A leucine at the end of a helix, close to the C-terminus of a bacterial endonuclease, marks the site this nanobody is designed to cover. All structures here are predicted, and every effect on binding is computed from them rather than measured.

Target sequence: MYTVYIIQSEKNARYYIGYTHELENRLKYHNSGATRSTRPYRPWKIVYTEMFRTKKEAWLREHKIKSYKGGEAFKKLLLGGVA

Starting nanobody: EVQLVESGGGLVQPGGSLRLSCAASGRTSSIRAMAWYRQAPGKGRELVAGIDGNGDTLYADSVKGRFTISRDNAKNTLYLQMNSLRPEDTAVYYCAARVIRLDPSGRGQPFMKMYWGQGTLVTVSS

Folding the sequences together gives this model.
């Protein structure tokens, strides 16, 4: 199982989108400072998850969500949650 | 687990106002977003407004400029101020919360779950 996740910075409200097979460990990794892109804006909290059977499905979904560029579709994903 | 209780619905004339409240209880620290949905008779449930923990908001086009969502984090209470009400706003209004679920045993992956209130009826009629 692979999880597409969105985390939000508690420091500046910035978002980061990724996927993983071990979400709890991946969040700890971000919050430890091991990832350069997320290090300056720690701590991070999970604000969205979506589970998939395959890595390919998760990759496609992550790419689709990134294509929203933080616009209306992105807000609907996070705030509506049920479409 | 999270429980949501709506209040403030009622009968109001077109052009009138109502304020809905939603009291959240339980594991409220796990709430990541809250929203108001509505369902008119014979229709699907639709998003009216949402708010996240940082105060960022989203409104359906049909209510922009008339409705205001807000949240009192200290009281764990969500509000919807509804102004300039129209007959098409008639619906059962539902409070919803998007909650992160962490398995206490450490065996499962964290996931998001939606919790719903029982709804409060708003009727806009002359």
């Amino acid at each position: 199982m692979y999880t597409v996740y969105i985390i939000q910075s508690e420091k500046n409200a910035r978002y980061y989108i990724g996927y993983t097979h071990e979400l709890e460990n991946r969040l700890k990794y971000h919050n430890s400072g091991a990832t350069r892109s997320t290090r300056p804006y720690r701590p991070w909290k999970i604000v969205y998850t979506e589970m998939f059977r395959t890595k390919k499905e998760a990759w496609l979904r992550e790419h689709k969500i990134k294509s929203y560029k933080g616009g209306e579709a992105f807000k609907k994903l996070l705030l509506g949650g049920v479409a | 687990e999270v429980q949501l209780v709506e209040s403030g619905g009622g009968l109001v004339q077109p052009g009138g106002s109502l304020r809905l409240s939603c009291a959240a209880s339980g594991r409220t620290s796990s709430i990541r977003a809250m929203a108001w949905y509505r369902q008119a008779p014979g229709k699907g449930r639709e998003l009216v407004a949402g708010i996240d923990g940082n105060g960022d908001t989203l409104y359906a086009d049909s209510v922009k400029g008339r409705f205001t969502i807000s949240r009192d984090n200290a009281k764990n209470t969500l509000y919807l101020q509804m102004n300039s009400l129209r007959p098409e706003d008639t619906a059962v209004y539902y409070c919803a919360a998007r909650v992160i679920r962490l398995d206490p045993s450490g065996r499962g992956q964290p996931f998001m779950k939606m919790y719903w209130g029982q709804g409060t009826l708003v009727t806009v009629s002359s």

That leucine is target Leu79. Numbering runs sequentially along each chain rather than by an antibody scheme, and all mutations are in the nanobody.

The first step puts lysine in place of Arg32 and methionine in place of Pro110. Arg32, in CDR1, hydrogen-bonds to the backbone of target Ile46 and rests against Val47, while Pro110, in CDR3, touches target Leu23, Glu24 and Ile46. With these mutations, predicted binding weakens sharply. No reliable complex emerges, so neither can be singled out, and the starting design stays.

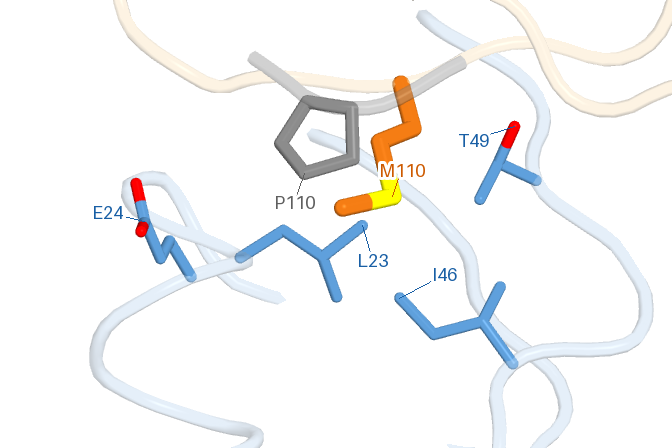
Methionine in place of Pro110 near target Leu23, Glu24 and Ile46, with the old side chain gray, the new one orange and target residues blue. The close-ups each come from a single predicted structure, whose polar contacts are dashed; a bond that most other predictions lack is treated as absent in the text.

Next comes tyrosine in place of Leu58, a CDR2 residue lying against target Lys75, Lys76 and Leu79. Predicted affinity goes up, making this the best design so far. Tyr58 meets the same residues, and its broad ring probably covers the leucine and the lysines' hydrocarbon stems more fully.

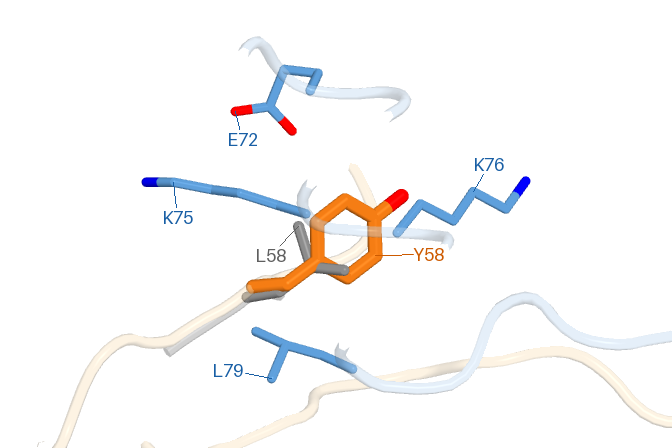
Tyrosine in place of Leu58 beside target Glu72, Lys75, Lys76 and Leu79.

Leucine in place of Asp52 is then paired with lysine in place of Arg98. Asp52 touches target Leu79, and Arg98 hydrogen-bonds to the backbone of target Leu77 and Leu78. The variant is predicted to bind more tightly than the best design so far, and both mutations carry forward. Leu52 reaches target Lys75, Leu78 and Leu79, while Lys98 keeps the Leu77 bond and touches target Gly80. Replacing a carboxylate beside leucines with a nonpolar group plausibly helps, though that change is not tested alone.

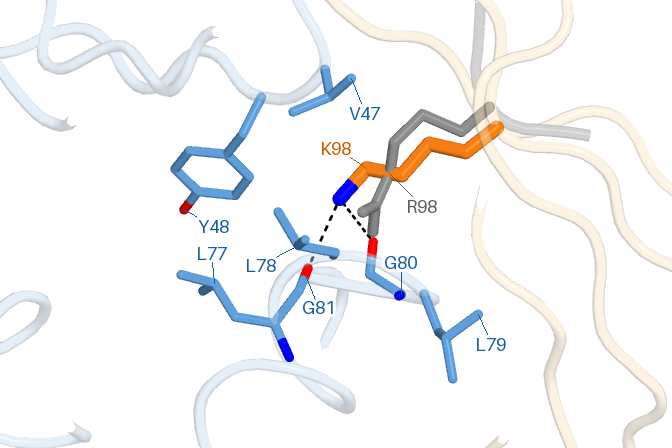
Lysine in place of Arg98 near target Leu77, Leu78 and Gly80.

The following step tries tyrosine in place of Arg32 and aspartate in place of Pro110. The arginine now spans target Lys45 to Val47, and the proline still contacts target Leu23, Glu24 and Ile46. The prediction flags an affinity loss, and neither is kept. The nanobody shifts, Tyr32 trades the Ile46 backbone bond for one to target Tyr15, and Asp110 finds no lasting partner. Either loss could matter.

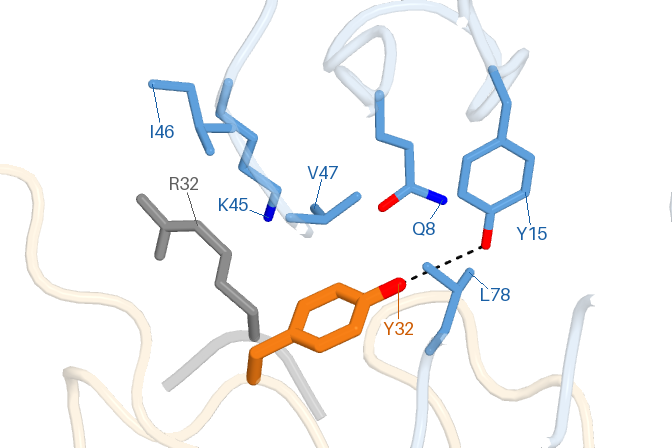
Tyrosine in place of Arg32 near target Tyr15, Ile46 and Val47.

Phenylalanine in place of Arg32 alters the contact with target Lys45 to Val47 on its own. Predicted affinity is compromised, so arginine stays. The ring touches target Val47 and Leu78 but cannot donate a hydrogen bond to Ile46, suggesting that nonpolar contact is no substitute for that bond.

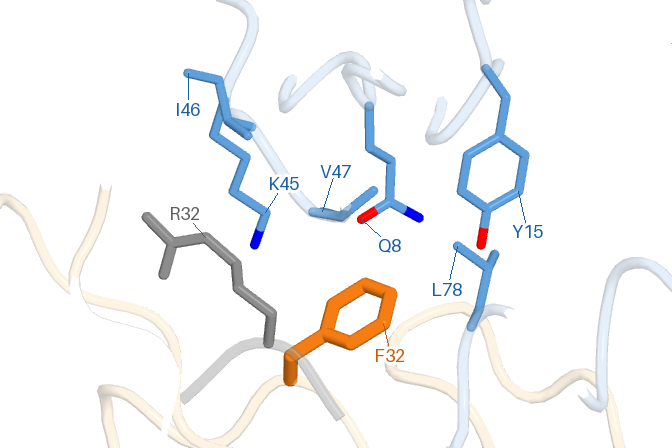
Phenylalanine in place of Arg32 near target Ile46, Val47 and Leu78.

In CDR2, leucine in place of Ile51 accompanies phenylalanine in place of Thr57. Ile51 only grazes target Leu79, and Thr57 bonds through its own backbone to target Lys75. With both mutations, modelled binding holds about steady, and neither is adopted. The contacts persist, probably because a backbone bond depends little on the side chain and position 51 is marginal to the interface.

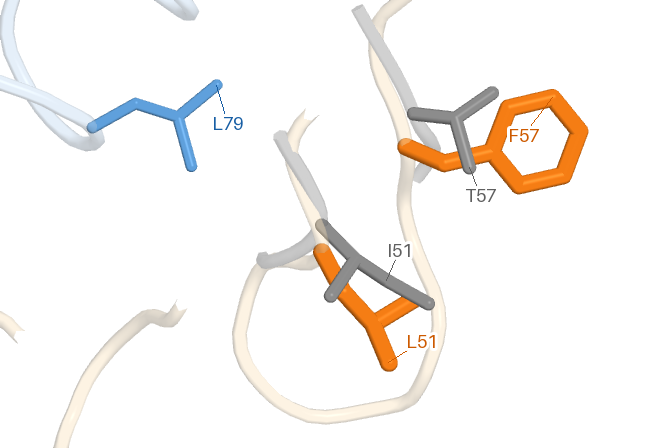
Phenylalanine in place of Thr57 and leucine in place of Ile51, with target Leu79.

A broader step combines tyrosine in place of Gly50, lysine in place of Leu52, aspartate in place of Tyr58 and glutamine in place of Phe111. Leu52 and Tyr58 cover the target helix between Glu72 and Leu79, while Gly50 brushes target Leu79 and Phe111 brushes target Thr49. Predicted affinity drops steeply, and the set is discarded. There is no dependable pose to inspect, but crowding and new charges on a nonpolar patch are plausible causes.

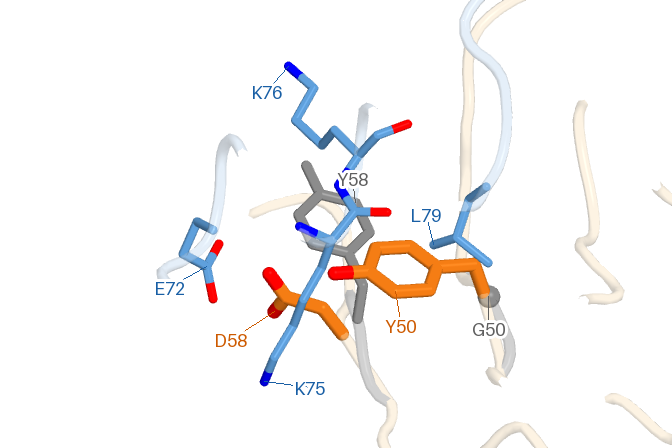
Aspartate in place of Tyr58 and tyrosine in place of Gly50, laid onto the earlier pose beside target Lys75, Lys76 and Leu79.

Another set has leucine in place of Arg32, glycine in place of Met34, phenylalanine in place of Ile51 and valine in place of Leu102. Arg32 bonds to target Ile46, Met34 and Ile51 skim target Leu79, and Leu102 skims target Glu24. Binding is expected to be much looser, so the best design so far stands. Leu32 retains only target Val47, and Val102 has no stable contact. The missing arginine bond may contribute, as may destabilization of the nanobody by glycine.

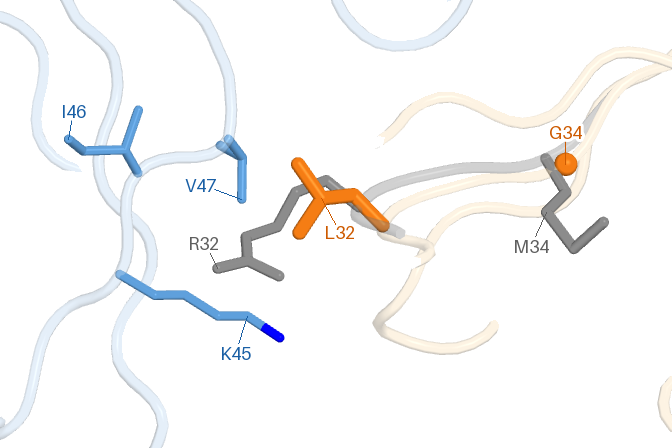
Leucine in place of Arg32 and glycine in place of Met34, with target Lys45, Ile46 and Val47.

Tryptophan in place of Asp56 comes with asparagine in place of Gln109. Asp56 hardly reaches target Lys75, whereas Gln109 hydrogen-bonds to target Glu22 and the Leu23 backbone. The prediction suggests little change in affinity, and the pair is left behind. Trp56 lies against target Tyr15 and Lys75, and Asn109 bonds to target Thr3 and Leu23, but nanobody Met112 loses hold of target Thr49. Gains and losses may cancel.

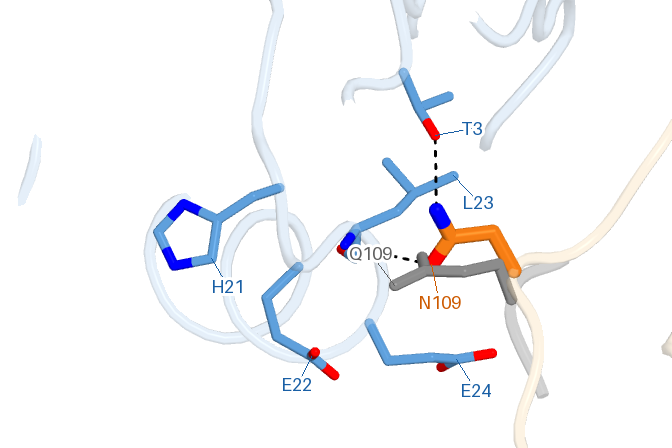
Asparagine in place of Gln109 near target Thr3, Glu22 and Leu23.

Next are tryptophan in place of Ala35, which lightly touches target Leu79, and methionine in place of Leu52, which contacts target Lys75, Leu78 and Leu79. Computed affinity is severely compromised, and both are dropped. The nanobody cannot be placed with confidence. Tryptophan may be too large for the alanine's space, although methionine could share the blame.

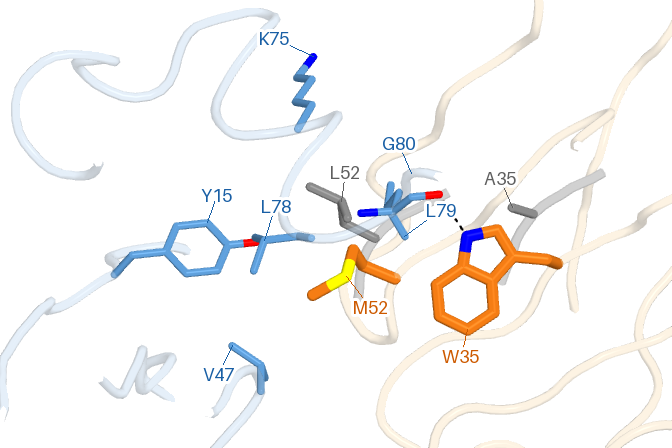
Methionine in place of Leu52 and tryptophan in place of Ala35 near target Lys75, Leu78 and Leu79.

CDR3 then receives tryptophan in place of both Pro110 and Met112. The proline sits against target Leu23, Glu24 and Ile46, and the methionine lies along target Val47 to Thr49. With the two rings, predicted binding weakens, and neither stays. Trp110 keeps Leu23 and Ile46, while Trp112 bonds to the Thr49 backbone but lacks methionine's packing. Nanobody Gln109 also loses its bond to target Leu23, so the bulk may unsettle the loop.

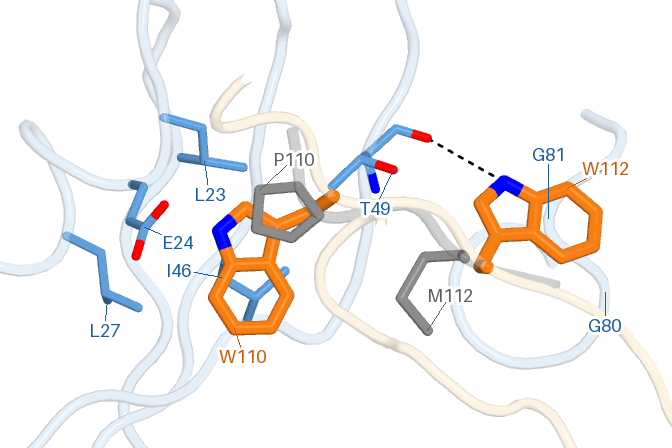
Tryptophan in place of Pro110 and Met112 near target Leu23, Ile46 and Thr49.

Tryptophan in place of Gly50 is tried alone, where glycine makes only glancing contact with target Leu79. Predicted affinity falls a long way, and glycine remains. No credible complex forms, most likely because a large side chain here leaves no room for the target helix.

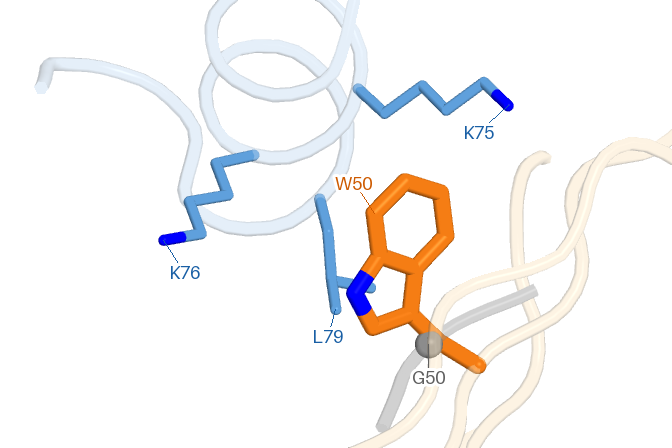
Tryptophan in place of Gly50 beside target Lys75, Lys76 and Leu79.

Leucine in place of Met34 and arginine in place of Leu102 change residues that just brush target Leu79 and Glu24, respectively. The variant is predicted to be tighter and becomes the best design so far. Leu34 remains marginal, while Arg102 forms a salt bridge with Glu24. That pairing may help, but the two mutations are not separated.

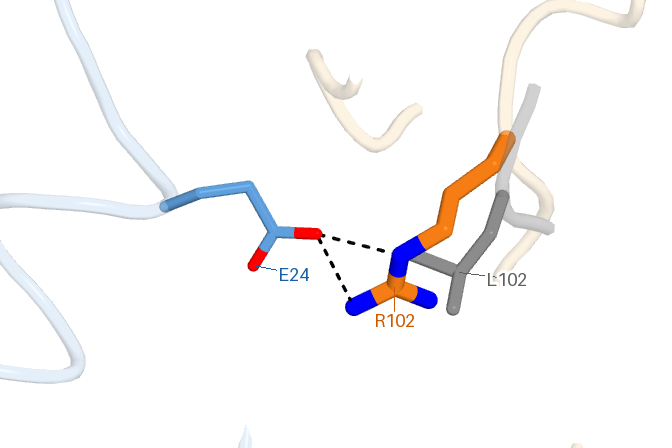
Arginine in place of Leu102 beside target Glu24.

The next step brings tyrosine in place of Asn54, arginine in place of Lys98, leucine in place of Arg102 and aspartate in place of Met112. On the target, the asparagine touches Ala13, the lysine Leu77 and Gly80, the outgoing arginine Glu24, and the methionine Val47 to Thr49. The prediction flags an affinity gain, and all four carry forward.

Tyr54 spreads over target Gln8, Glu10 and Ala13. Arg98 bonds to the backbone of target Leu77 and Leu78 and leans on Tyr48. Leu102 exchanges the salt bridge for packing against target Leu23, Glu24 and Ile46, and Asp112 hydrogen-bonds to both backbone and side chain of target Thr49. Together, these contacts seem to outweigh those surrendered.

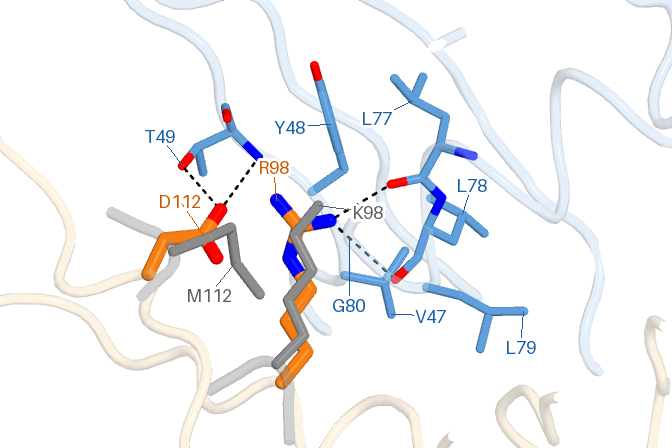
Arginine in place of Lys98 and aspartate in place of Met112 near target Tyr48, Thr49, Leu77 and Leu78.

Asparagine then goes in place of both Tyr54, which covers target Gln8, Glu10 and Ala13, and Met114, which touches target Gly80. Modelled affinity is reduced, so neither mutation is retained. Asn54 reaches only Ala13, and Asn114 scarcely meets the target. Both smaller side chains probably bury less surface.

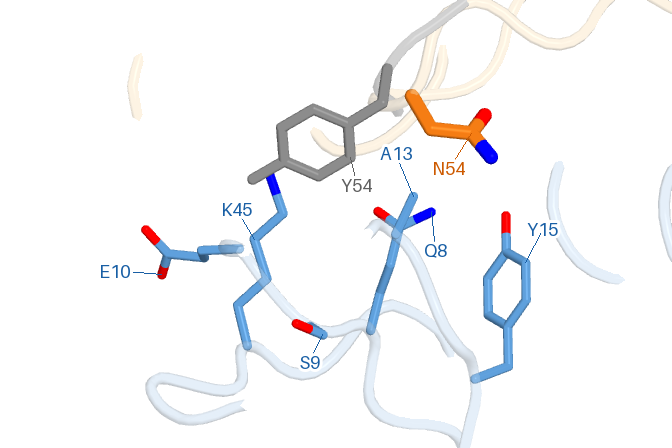
Asparagine in place of Tyr54 near target Gln8, Glu10 and Ala13.

Valine in place of Gly50 is combined with tryptophan in place of both Arg98 and Gln109, and tyrosine in place of Met114. On the target, the glycine grazes Leu79, the arginine holds Tyr48, Leu77 and Leu78, the glutamine now touches Met51, and the methionine meets Gly80. Expected binding is far looser, and the set is rejected. No trustworthy pose explains why, though crowding would fit the other variants at position 50.

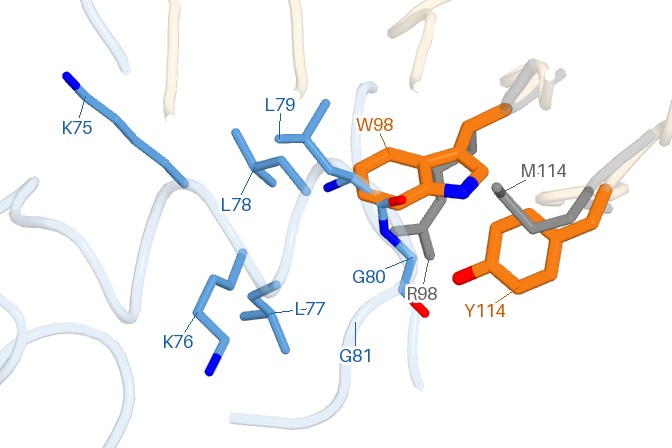
Tryptophan in place of Arg98 and tyrosine in place of Met114, laid onto the earlier pose beside target Lys75 to Gly81.

The best design overall differs from the start by Leu34, Leu52, Tyr54, Tyr58 and Asp112. Its interface is modelled with confidence, and its predicted binding is far better than the start's.

Final nanobody: EVQLVESGGGLVQPGGSLRLSCAASGRTSSIRALAWYRQAPGKGRELVAGILGYGDTYYADSVKGRFTISRDNAKNTLYLQMNSLRPEDTAVYYCAARVIRLDPSGRGQPFDKMYWGQGTLVTVSS

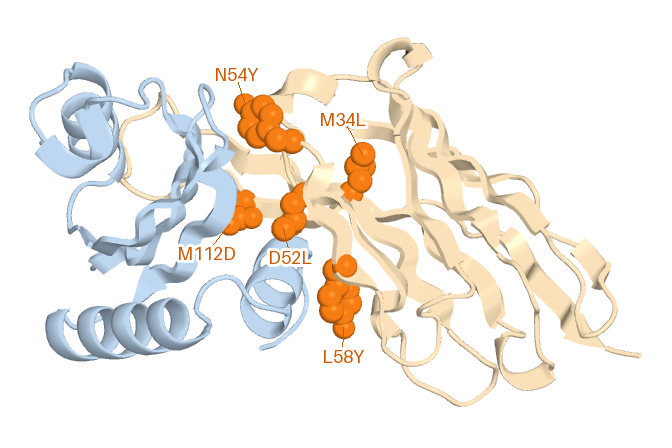
The final complex, with the target pale blue, the nanobody pale orange and side chains that differ from the start as orange spheres.

Against this target, the predictions favor nonpolar and aromatic cover for the helix ending at Leu79, supplied by nanobody Leu52 and Tyr58. They also favor arginines at nanobody positions 32 and 98, donating hydrogen bonds to the target backbone at Ile46 and at Leu77 and Leu78, although lysine also serves at 98. Support for the rest comes from combined mutations: an aromatic ring at 54, compact proline at 110, methionine or aspartate at 112 beside target Thr49, and leucine or arginine at 102 beside target Glu24. The predictions disfavor replacing Arg32 or enlarging Gly50 and, less certainly, adding charge at 52 or 58 or tryptophan at 35, 110 or 112.